Fitting a Minibinder to Ribonuclease VapC

The chemical problem at this site is a mixed surface. The target, the bacterial ribonuclease VapC, presents leucines, valines, an isoleucine and a phenylalanine among polar and charged side chains. An 84-residue helical minibinder has to cover the greasy parts without burying polar groups that have no partner. All structures and binding outcomes here come from computation, not measurement.

Target sequence: MIVVDTNVLVRLLVDDPGSGEQVRTARTRVKHAKQVFVPQVVQAETVWVLESAYGLDKTTIISILEHLARNQAFVLQHEASHQKALSAYRKGSADFADYLIWAQCEAAGHPLLTFDRRLARTAGVIGLGP

Starting binder: SLPARMRRIVRRARRALRRARTPEERLRVSSEALESQQRFEQDPEVEEALERGEFLLGDYIEFMALYIRLRLERRRALRALAAQ

Predicted starting complex, target first:
């Protein structure tokens, strides 16, 4: 089992195999790995990079997150939180990372405070207003 | 086999993208390749193979990367056509 950081995962997903030595090297190391562990911070950061740096739309982001969850070769840290956050992300308009925070707070039984009106629509979240 | 079919989808799409010259061709190629990926993923046999870990991780990552590239190429082609 290997672990990838956000930069490696993003480069594997976005860059063409022939676009550079770093991508080819990363693909070679991952090609025969049985499993990749994905830390929850890497899950959040990957979404942010794909949205902000590459302009991917929400439909594409959701599909990527679903692919990570469906293949057992990806071992997701806190998989239950990932699935709960993804379910809320499909319905709401806040960032995916915010729904990961929310899912962790729900699992711990603690209320989440936010200034984000979009996130405040989520069950168990206390909006602090503008 | 399912792994060979997955690799063939990737190879065919990459070849078609290399040959596409116009925004119309790029739109058609990217749309057709996305449909091919969708049909592959809708096959219940593929879902079972994913659960059993029958795909090499590297091949699956290339399949995911193809999906991302096709979505970007399709959007680029649509923007180019809208600008005409």
């Amino acid at each position: 089992m290997i672990v990838v950081d956000t930069n490696v995962l993003v480069r594997l997903l976005v860059d063409d195999p022939g676009s550079g030595e770093q991508v080819r090297t990363a693909r070679t190391r991952v090609k025969h790995a049985k499993q990749v562990f994905v830390p929850q911070v890497v899950q959040a950061e990957t979404v942010w990079v794909l949205e902000s740096a590459y302009g991917l739309d929400k439909t594409t982001i959701i599909s990527i997150l679903e692919h990570l969850a469906r293949n057992q070769a990806f071992v997701l840290q806190h998989e239950a939180s990932h699935q709960k956050a993804l379910s809320a992300y499909r319905k709401g308009s806040a960032d995916f990372a915010d729904y990961l925070i929310w899912a962790q707070c729900e699992a711990a039984g603690h209320p989440l405070l936010t200034f984000d009106r979009r996130l405040a629509r989520t069950a168990g979240v206390i909006g602090l207003g503008p | 086999s399912l792994p060979a079919r997955m690799r063939r989808i990737v190879r065919r799409a990459r070849r078609a993208l290399r040959r596409a010259r116009t925004p119309e061709e790029r739109l058609r190629v990217s749309s057709e390749a996305l449909e091919s990926q969708q049909r592959f993923e809708q096959d219940p046999e593929v879902e079972e193979a994913l659960e059993r870990g029958e795909f090499l991780l590297g091949d699956y990552i290339e399949f995911m990367a193809l999906y991302i590239r096709l979505r970007l190429e399709r959007r680029r082609a649509l923007r180019a056509l809208a600008a005409q």

Each step changes the current lead, the best design so far, which at first is the starting binder.

1. With methionine in place of Leu50 and proline in place of Leu57, does the binder hold the target more tightly? Result: yes, far more tightly by prediction, and this becomes the current lead. Pro57 trades contact with target Val30 for Ala33 and Lys34, keeping Gln35, Val36, Ala73 and Phe74. Proline's rigid ring may suit the start of the binder's fourth helix. Met50, in the third helix, still touches target Asn71 and adds a backbone hydrogen bond to Gln72. Either change could drive the gain.

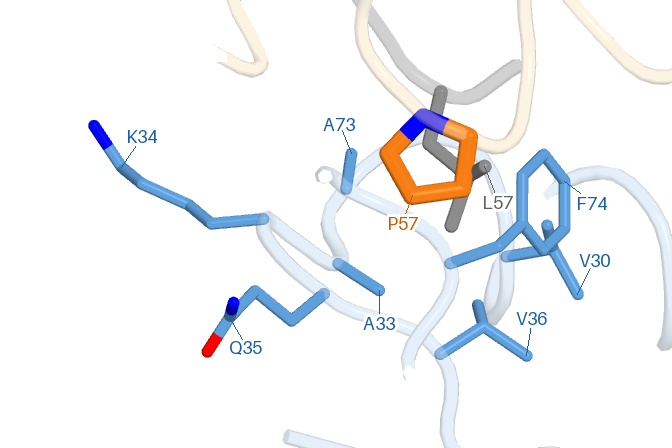
Proline in place of Leu57 near target Val30, Ala33, Lys34 and Phe74, with the old side chain gray, the new one orange and target residues blue. In every panel, a dashed line is a polar contact in that particular model; a bond that most other predictions lack is treated as absent in the text.

2. Do asparagine in place of Tyr67 and phenylalanine in place of Ile68 improve, impair or maintain binding? Result: they likely impair it severely, so the lead stays. In the fourth helix, Asn67 loses tyrosine's contacts with target Thr60 and Ser63. Phe68 leaves target Leu13 and Ile64 for Val14 and Thr60, suggesting that its ring fits isoleucine's space poorly.

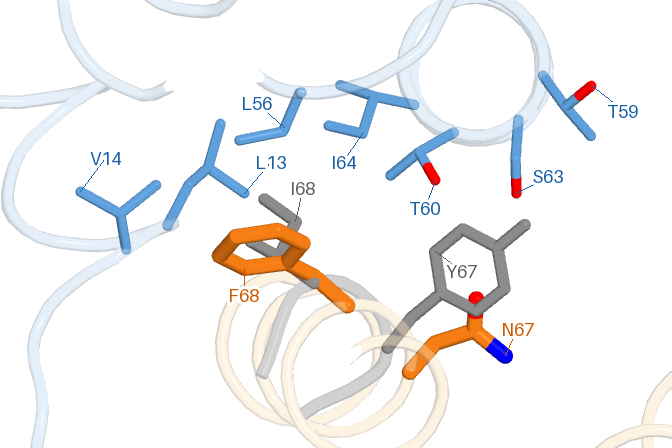
Asparagine in place of Tyr67 and phenylalanine in place of Ile68, near target Leu13, Val14, Thr60 and Ile64.

3. What is expected from phenylalanine in place of Met50 and leucine in place of Phe55? Result: likely weaker binding, and neither is kept. Phe50 adds contact with target Arg70, and loop residue Leu55 retains a backbone hydrogen bond to target Asn71. However, binder Tyr60 loses its hydrogen bond to the backbone of target His67, perhaps through a small shift in the fit.

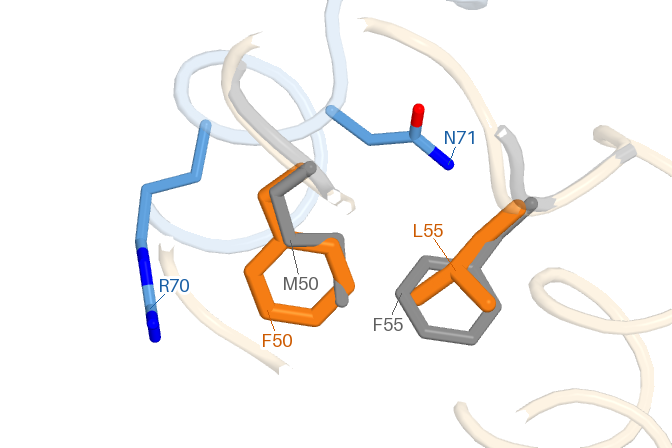
Phenylalanine in place of Met50 and leucine in place of Phe55, near target Arg70 and Asn71.

4. Does leucine in place of Met64 tighten binding? Result: no, predicted binding is about the same, and methionine stays. From the middle of the fourth helix, leucine still touches target Leu13 and His67 but no longer reaches Leu68 or Phe74. A shorter hydrophobic side chain seems to suffice.

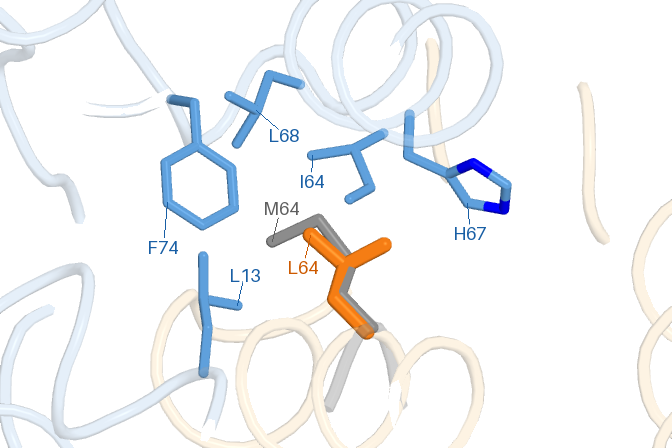
Leucine in place of Met64, near target Leu13, His67, Leu68 and Phe74.

5. Does lysine in place of Arg71 help, hurt or maintain binding? Result: it likely maintains it, leaving the lead unchanged. Arginine, late in the fourth helix, forms a salt bridge with target Asp57 and a hydrogen bond to Thr60. Lysine merely rests against that threonine, so these exposed polar bonds probably contribute little.

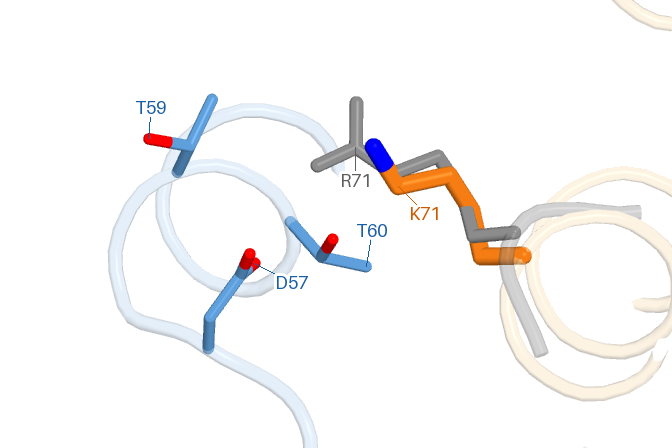
Lysine in place of Arg71, near target Asp57 and Thr60.

6. How should phenylalanine in place of Tyr60 and methionine in place of Leu72 compare with the current lead? Result: likely comparable, and neither is adopted. Phe60 keeps the ring contacts with target His67, Asn71 and Phe74 but lacks the hydroxyl that bonds to the His67 backbone. That bond appears dispensable. Met72 covers target Leu56 as leucine does.

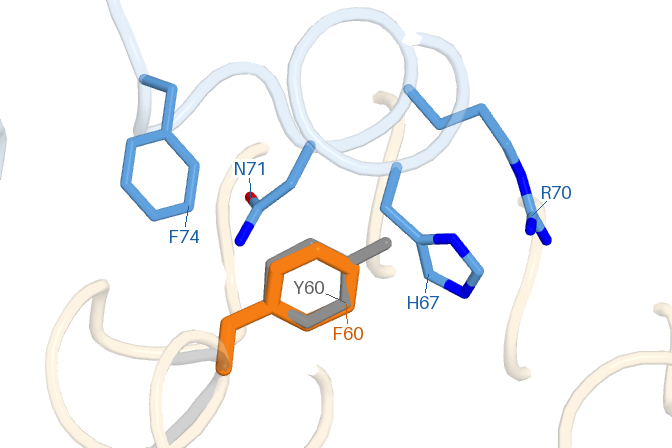
Phenylalanine in place of Tyr60, near target His67, Asn71 and Phe74.

7. With tryptophan in place of Phe55 and arginine in place of Tyr67, is binding tighter? Result: no, it is predicted to be far weaker, and both are dropped. Trp55 preserves the backbone bond to target Asn71. Arg67 exchanges ring packing for a hydrogen bond to target Ser63, and salt bridges to target Arg27 and Arg70 disappear. With step 2, this hints that binder position 67 prefers a ring, though neither step isolates it.

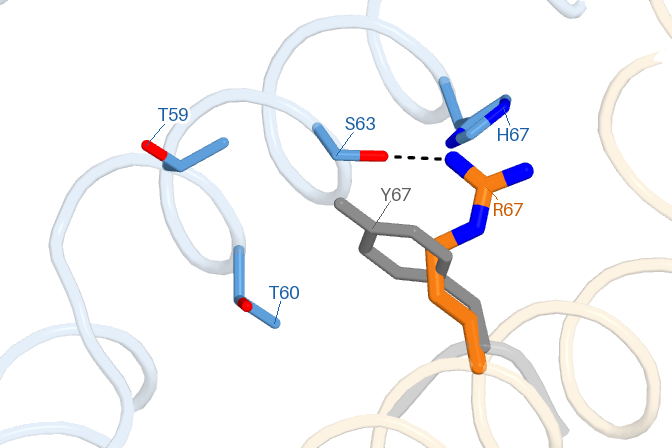
Arginine in place of Tyr67, near target Thr60 and Ser63.

8. Do arginine in place of Glu51 and tyrosine in place of Ile68 improve, impair or maintain binding? Result: they likely impair it, and the lead holds. Binder position 51 only grazes target Arg70 and Gln72 with either charge. Tyr68 gains hydrogen bonds to target Ser63, Ile64 and His67 but abandons Leu13 and Leu56. The new bonds may not repay the lost hydrophobic cover.

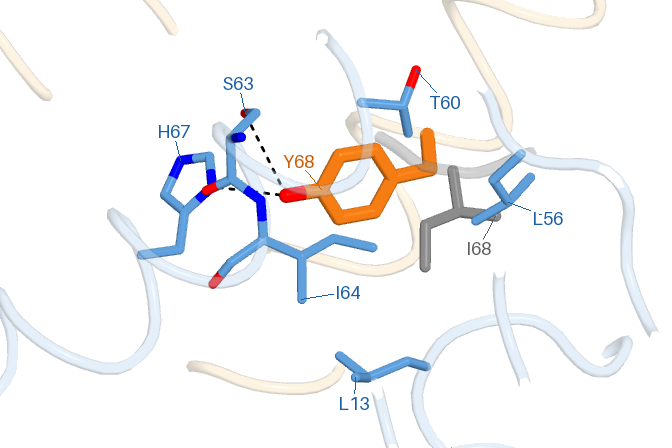
Tyrosine in place of Ile68, near target Leu13, Leu56, Ser63, Ile64 and His67.

9. What is the expected outcome of isoleucine in place of both Glu47 and Met50? Result: likely similar binding, so the lead remains. In the third helix, Ile47 gives up a salt bridge to target Arg70. Ile50 touches that arginine and Asn71 but loses the backbone bond to Gln72. Neither polar link looks essential.

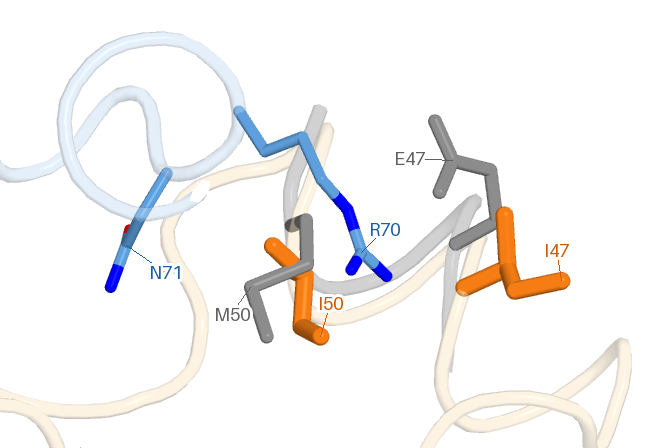
Isoleucine in place of Glu47 and Met50, near target Arg70 and Asn71.

10. Does tyrosine in place of Phe63 make the binder hold more tightly? Result: yes, binding is predicted to be tighter, and this is the new lead. Both rings sit in the fourth helix and just brush target His67. The contacts do not explain the gain.

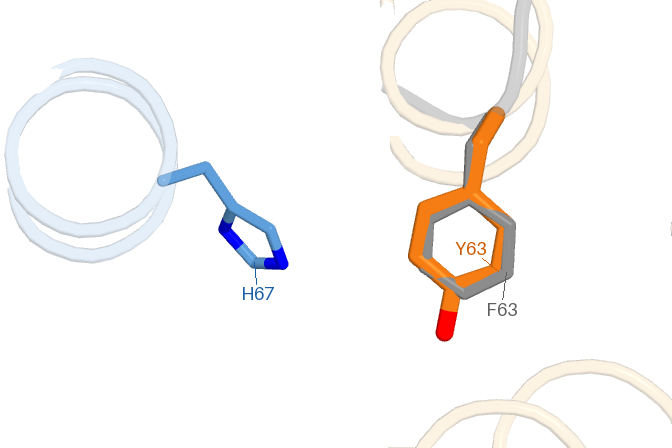
Tyrosine in place of Phe63, near target His67.

11. Do isoleucine in place of Glu47 and serine in place of Tyr60 strengthen, weaken or maintain binding? Result: they likely strengthen it, and both carry forward. Ile47 again forfeits the salt bridge to target Arg70. Ser60 hydrogen-bonds to target His67 and Asn71 while still touching Phe74, and binder Met50 now reaches that histidine. Removing the ring may let the surfaces settle together, though serine is never tried alone.

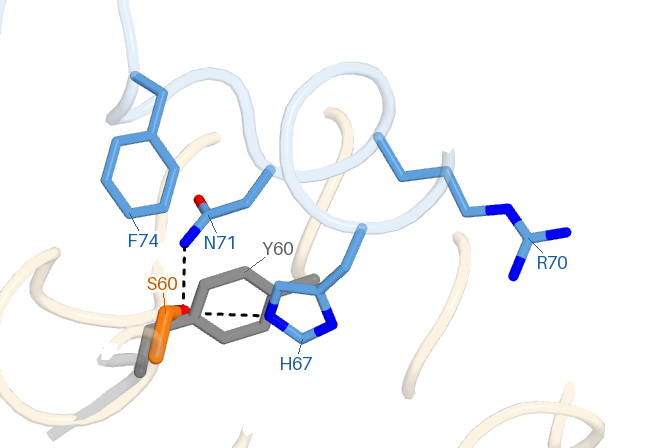
Serine in place of Tyr60, near target His67, Asn71 and Phe74.

12. What should follow from alanine in place of both Gly58 and Arg71? Result: likely improved binding, making this the current lead. Ala58 rests against target Val30 and Lys31, which glycine hardly reaches, and alanine generally stabilizes helices better. Ala71 touches target Thr60, giving up the hydrogen bond to it and the salt bridge to Asp57. The two contributions cannot be separated, but as in step 5, that bridge seems expendable.

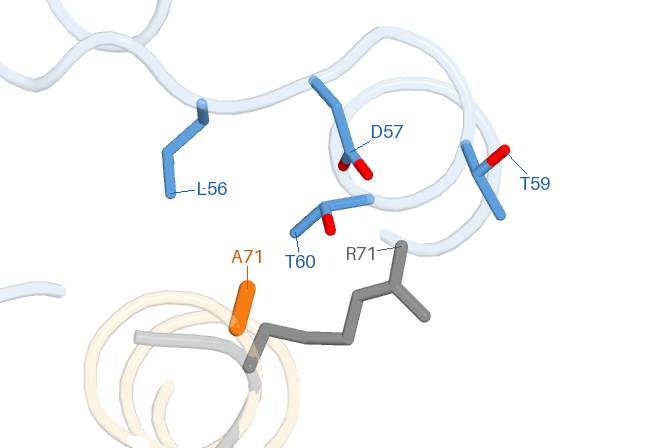
Alanine in place of Arg71, near target Asp57 and Thr60.

13. With leucine in place of Met50 and phenylalanine in place of Tyr67, does binding tighten? Result: no, it is predicted to be about as tight, and the lead stands. Leu50 reproduces methionine's contacts with target His67, Arg70, Asn71 and Gln72. Phe67 lies against target Ser63 and Ile64 as tyrosine does, suggesting that the ring matters more than its hydroxyl.

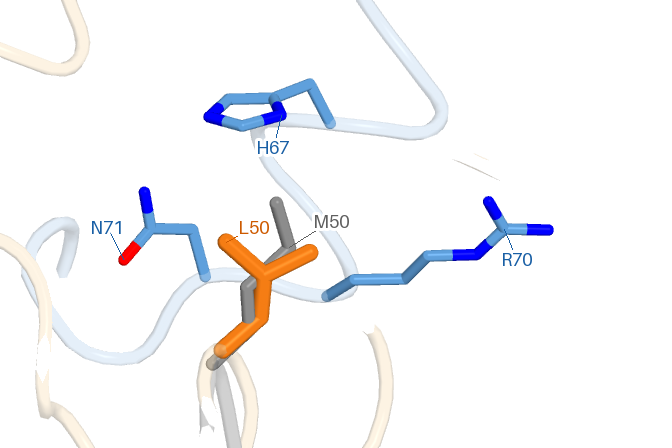
Leucine in place of Met50, near target His67, Arg70 and Asn71.

14. Do phenylalanine in place of Met50 and lysine in place of Met64 improve, impair or maintain binding? Result: they likely impair it greatly, and neither is kept. Phe50 retains methionine's contacts. Lys64 loses target Leu68 and Phe74 and hydrogen-bonds to Ser63. Leucine loses those same two contacts harmlessly in step 4, so charge in a greasy patch is the more plausible problem. Phe50, also present in step 3, may share the blame.

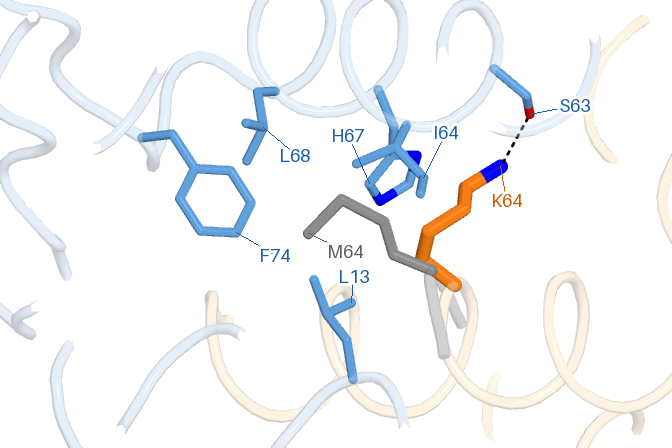
Lysine in place of Met64, near target Leu13, Ser63, Leu68 and Phe74.

15. What is expected from leucine in place of Met50 and threonine in place of Ile68? Result: likely comparable binding, with no change of lead. Leu50 keeps most of methionine's contacts. Thr68 loses target Leu50 and Ile64 but still touches Leu13 and Leu56, and hydrogen-bonds to the Leu13 backbone. Like isoleucine, it branches right beside the backbone, which may preserve the fit.

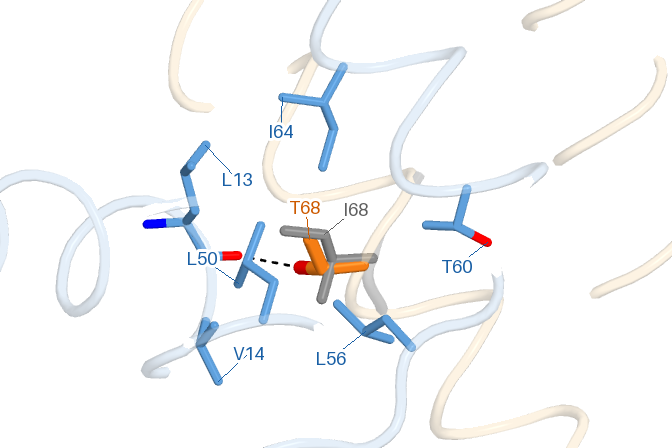
Threonine in place of Ile68, near target Leu13, Leu50, Leu56 and Ile64.

16. With leucine in place of both Ala65 and Ile68, is binding tighter? Result: no, it is predicted to be far weaker, and both are discarded. Alanine sits against target Leu13, whereas Leu65 only skims it. Leu68 loses target Leu50 and Leu56, and binder Ile61 loses target Leu12. Extra bulk at 65 or different branching at 68 may push the helix out of position.

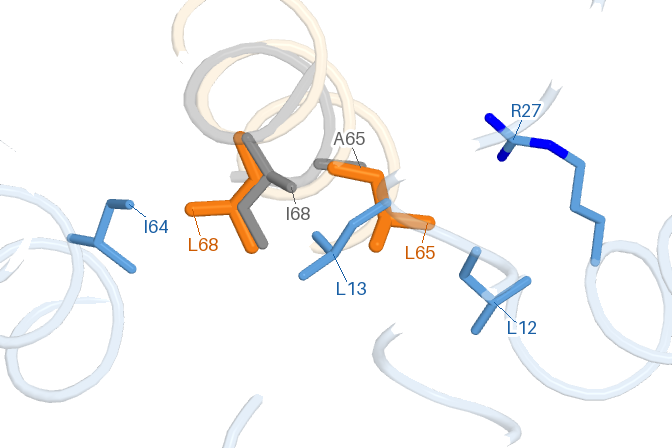
Leucine in place of Ala65 and Ile68, near target Leu12, Leu13, Arg27 and Ile64, with the old binder laid onto the new pose.

The best design overall comes from step 12 and carries Ile47, Met50, Pro57, Ala58, Ser60, Tyr63 and Ala71. It is predicted to bind far better than the starting binder, with a confidently modelled interface.

Final binder: SLPARMRRIVRRARRALRRARTPEERLRVSSEALESQQRFEQDPEVIEAMERGEFLPADSIEYMALYIRLALERRRALRALAAQ

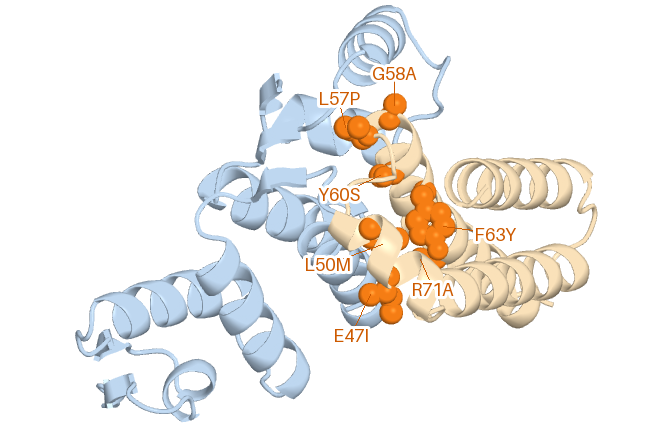
The final complex, with the target pale blue, the binder pale orange and side chains that differ from the start as orange spheres.

For this target, the predictions favor a closely fitted fourth helix. Binder Ile61, Met64, Ala65 and Ile68 cover the hydrophobic patch around target Leu12, Leu13, Ile64 and Phe74. Position 64 appears to need a nonpolar side chain, 65 a small one, and 68 a compact branched one, isoleucine or threonine. Binder Pro57 and Ala58 suit the stretch from target Val30 to Val36, and Ser60 supplies a small polar partner for target Asn71. The predictions also favor tyrosine at binder position 63, an aromatic ring at 67 and a non-aromatic hydrophobic residue at 50.

At the rim, binder Glu62 and Arg69 pair with target Arg27 and Asp16, though neither is varied, while salt bridges from binder positions 47 and 71 seem optional. The changes to avoid, all judged from paired changes, are lysine at 64, bulk at 65, leucine or aromatic rings at 68, phenylalanine at 50, replacing Phe55, and losing the ring at 67.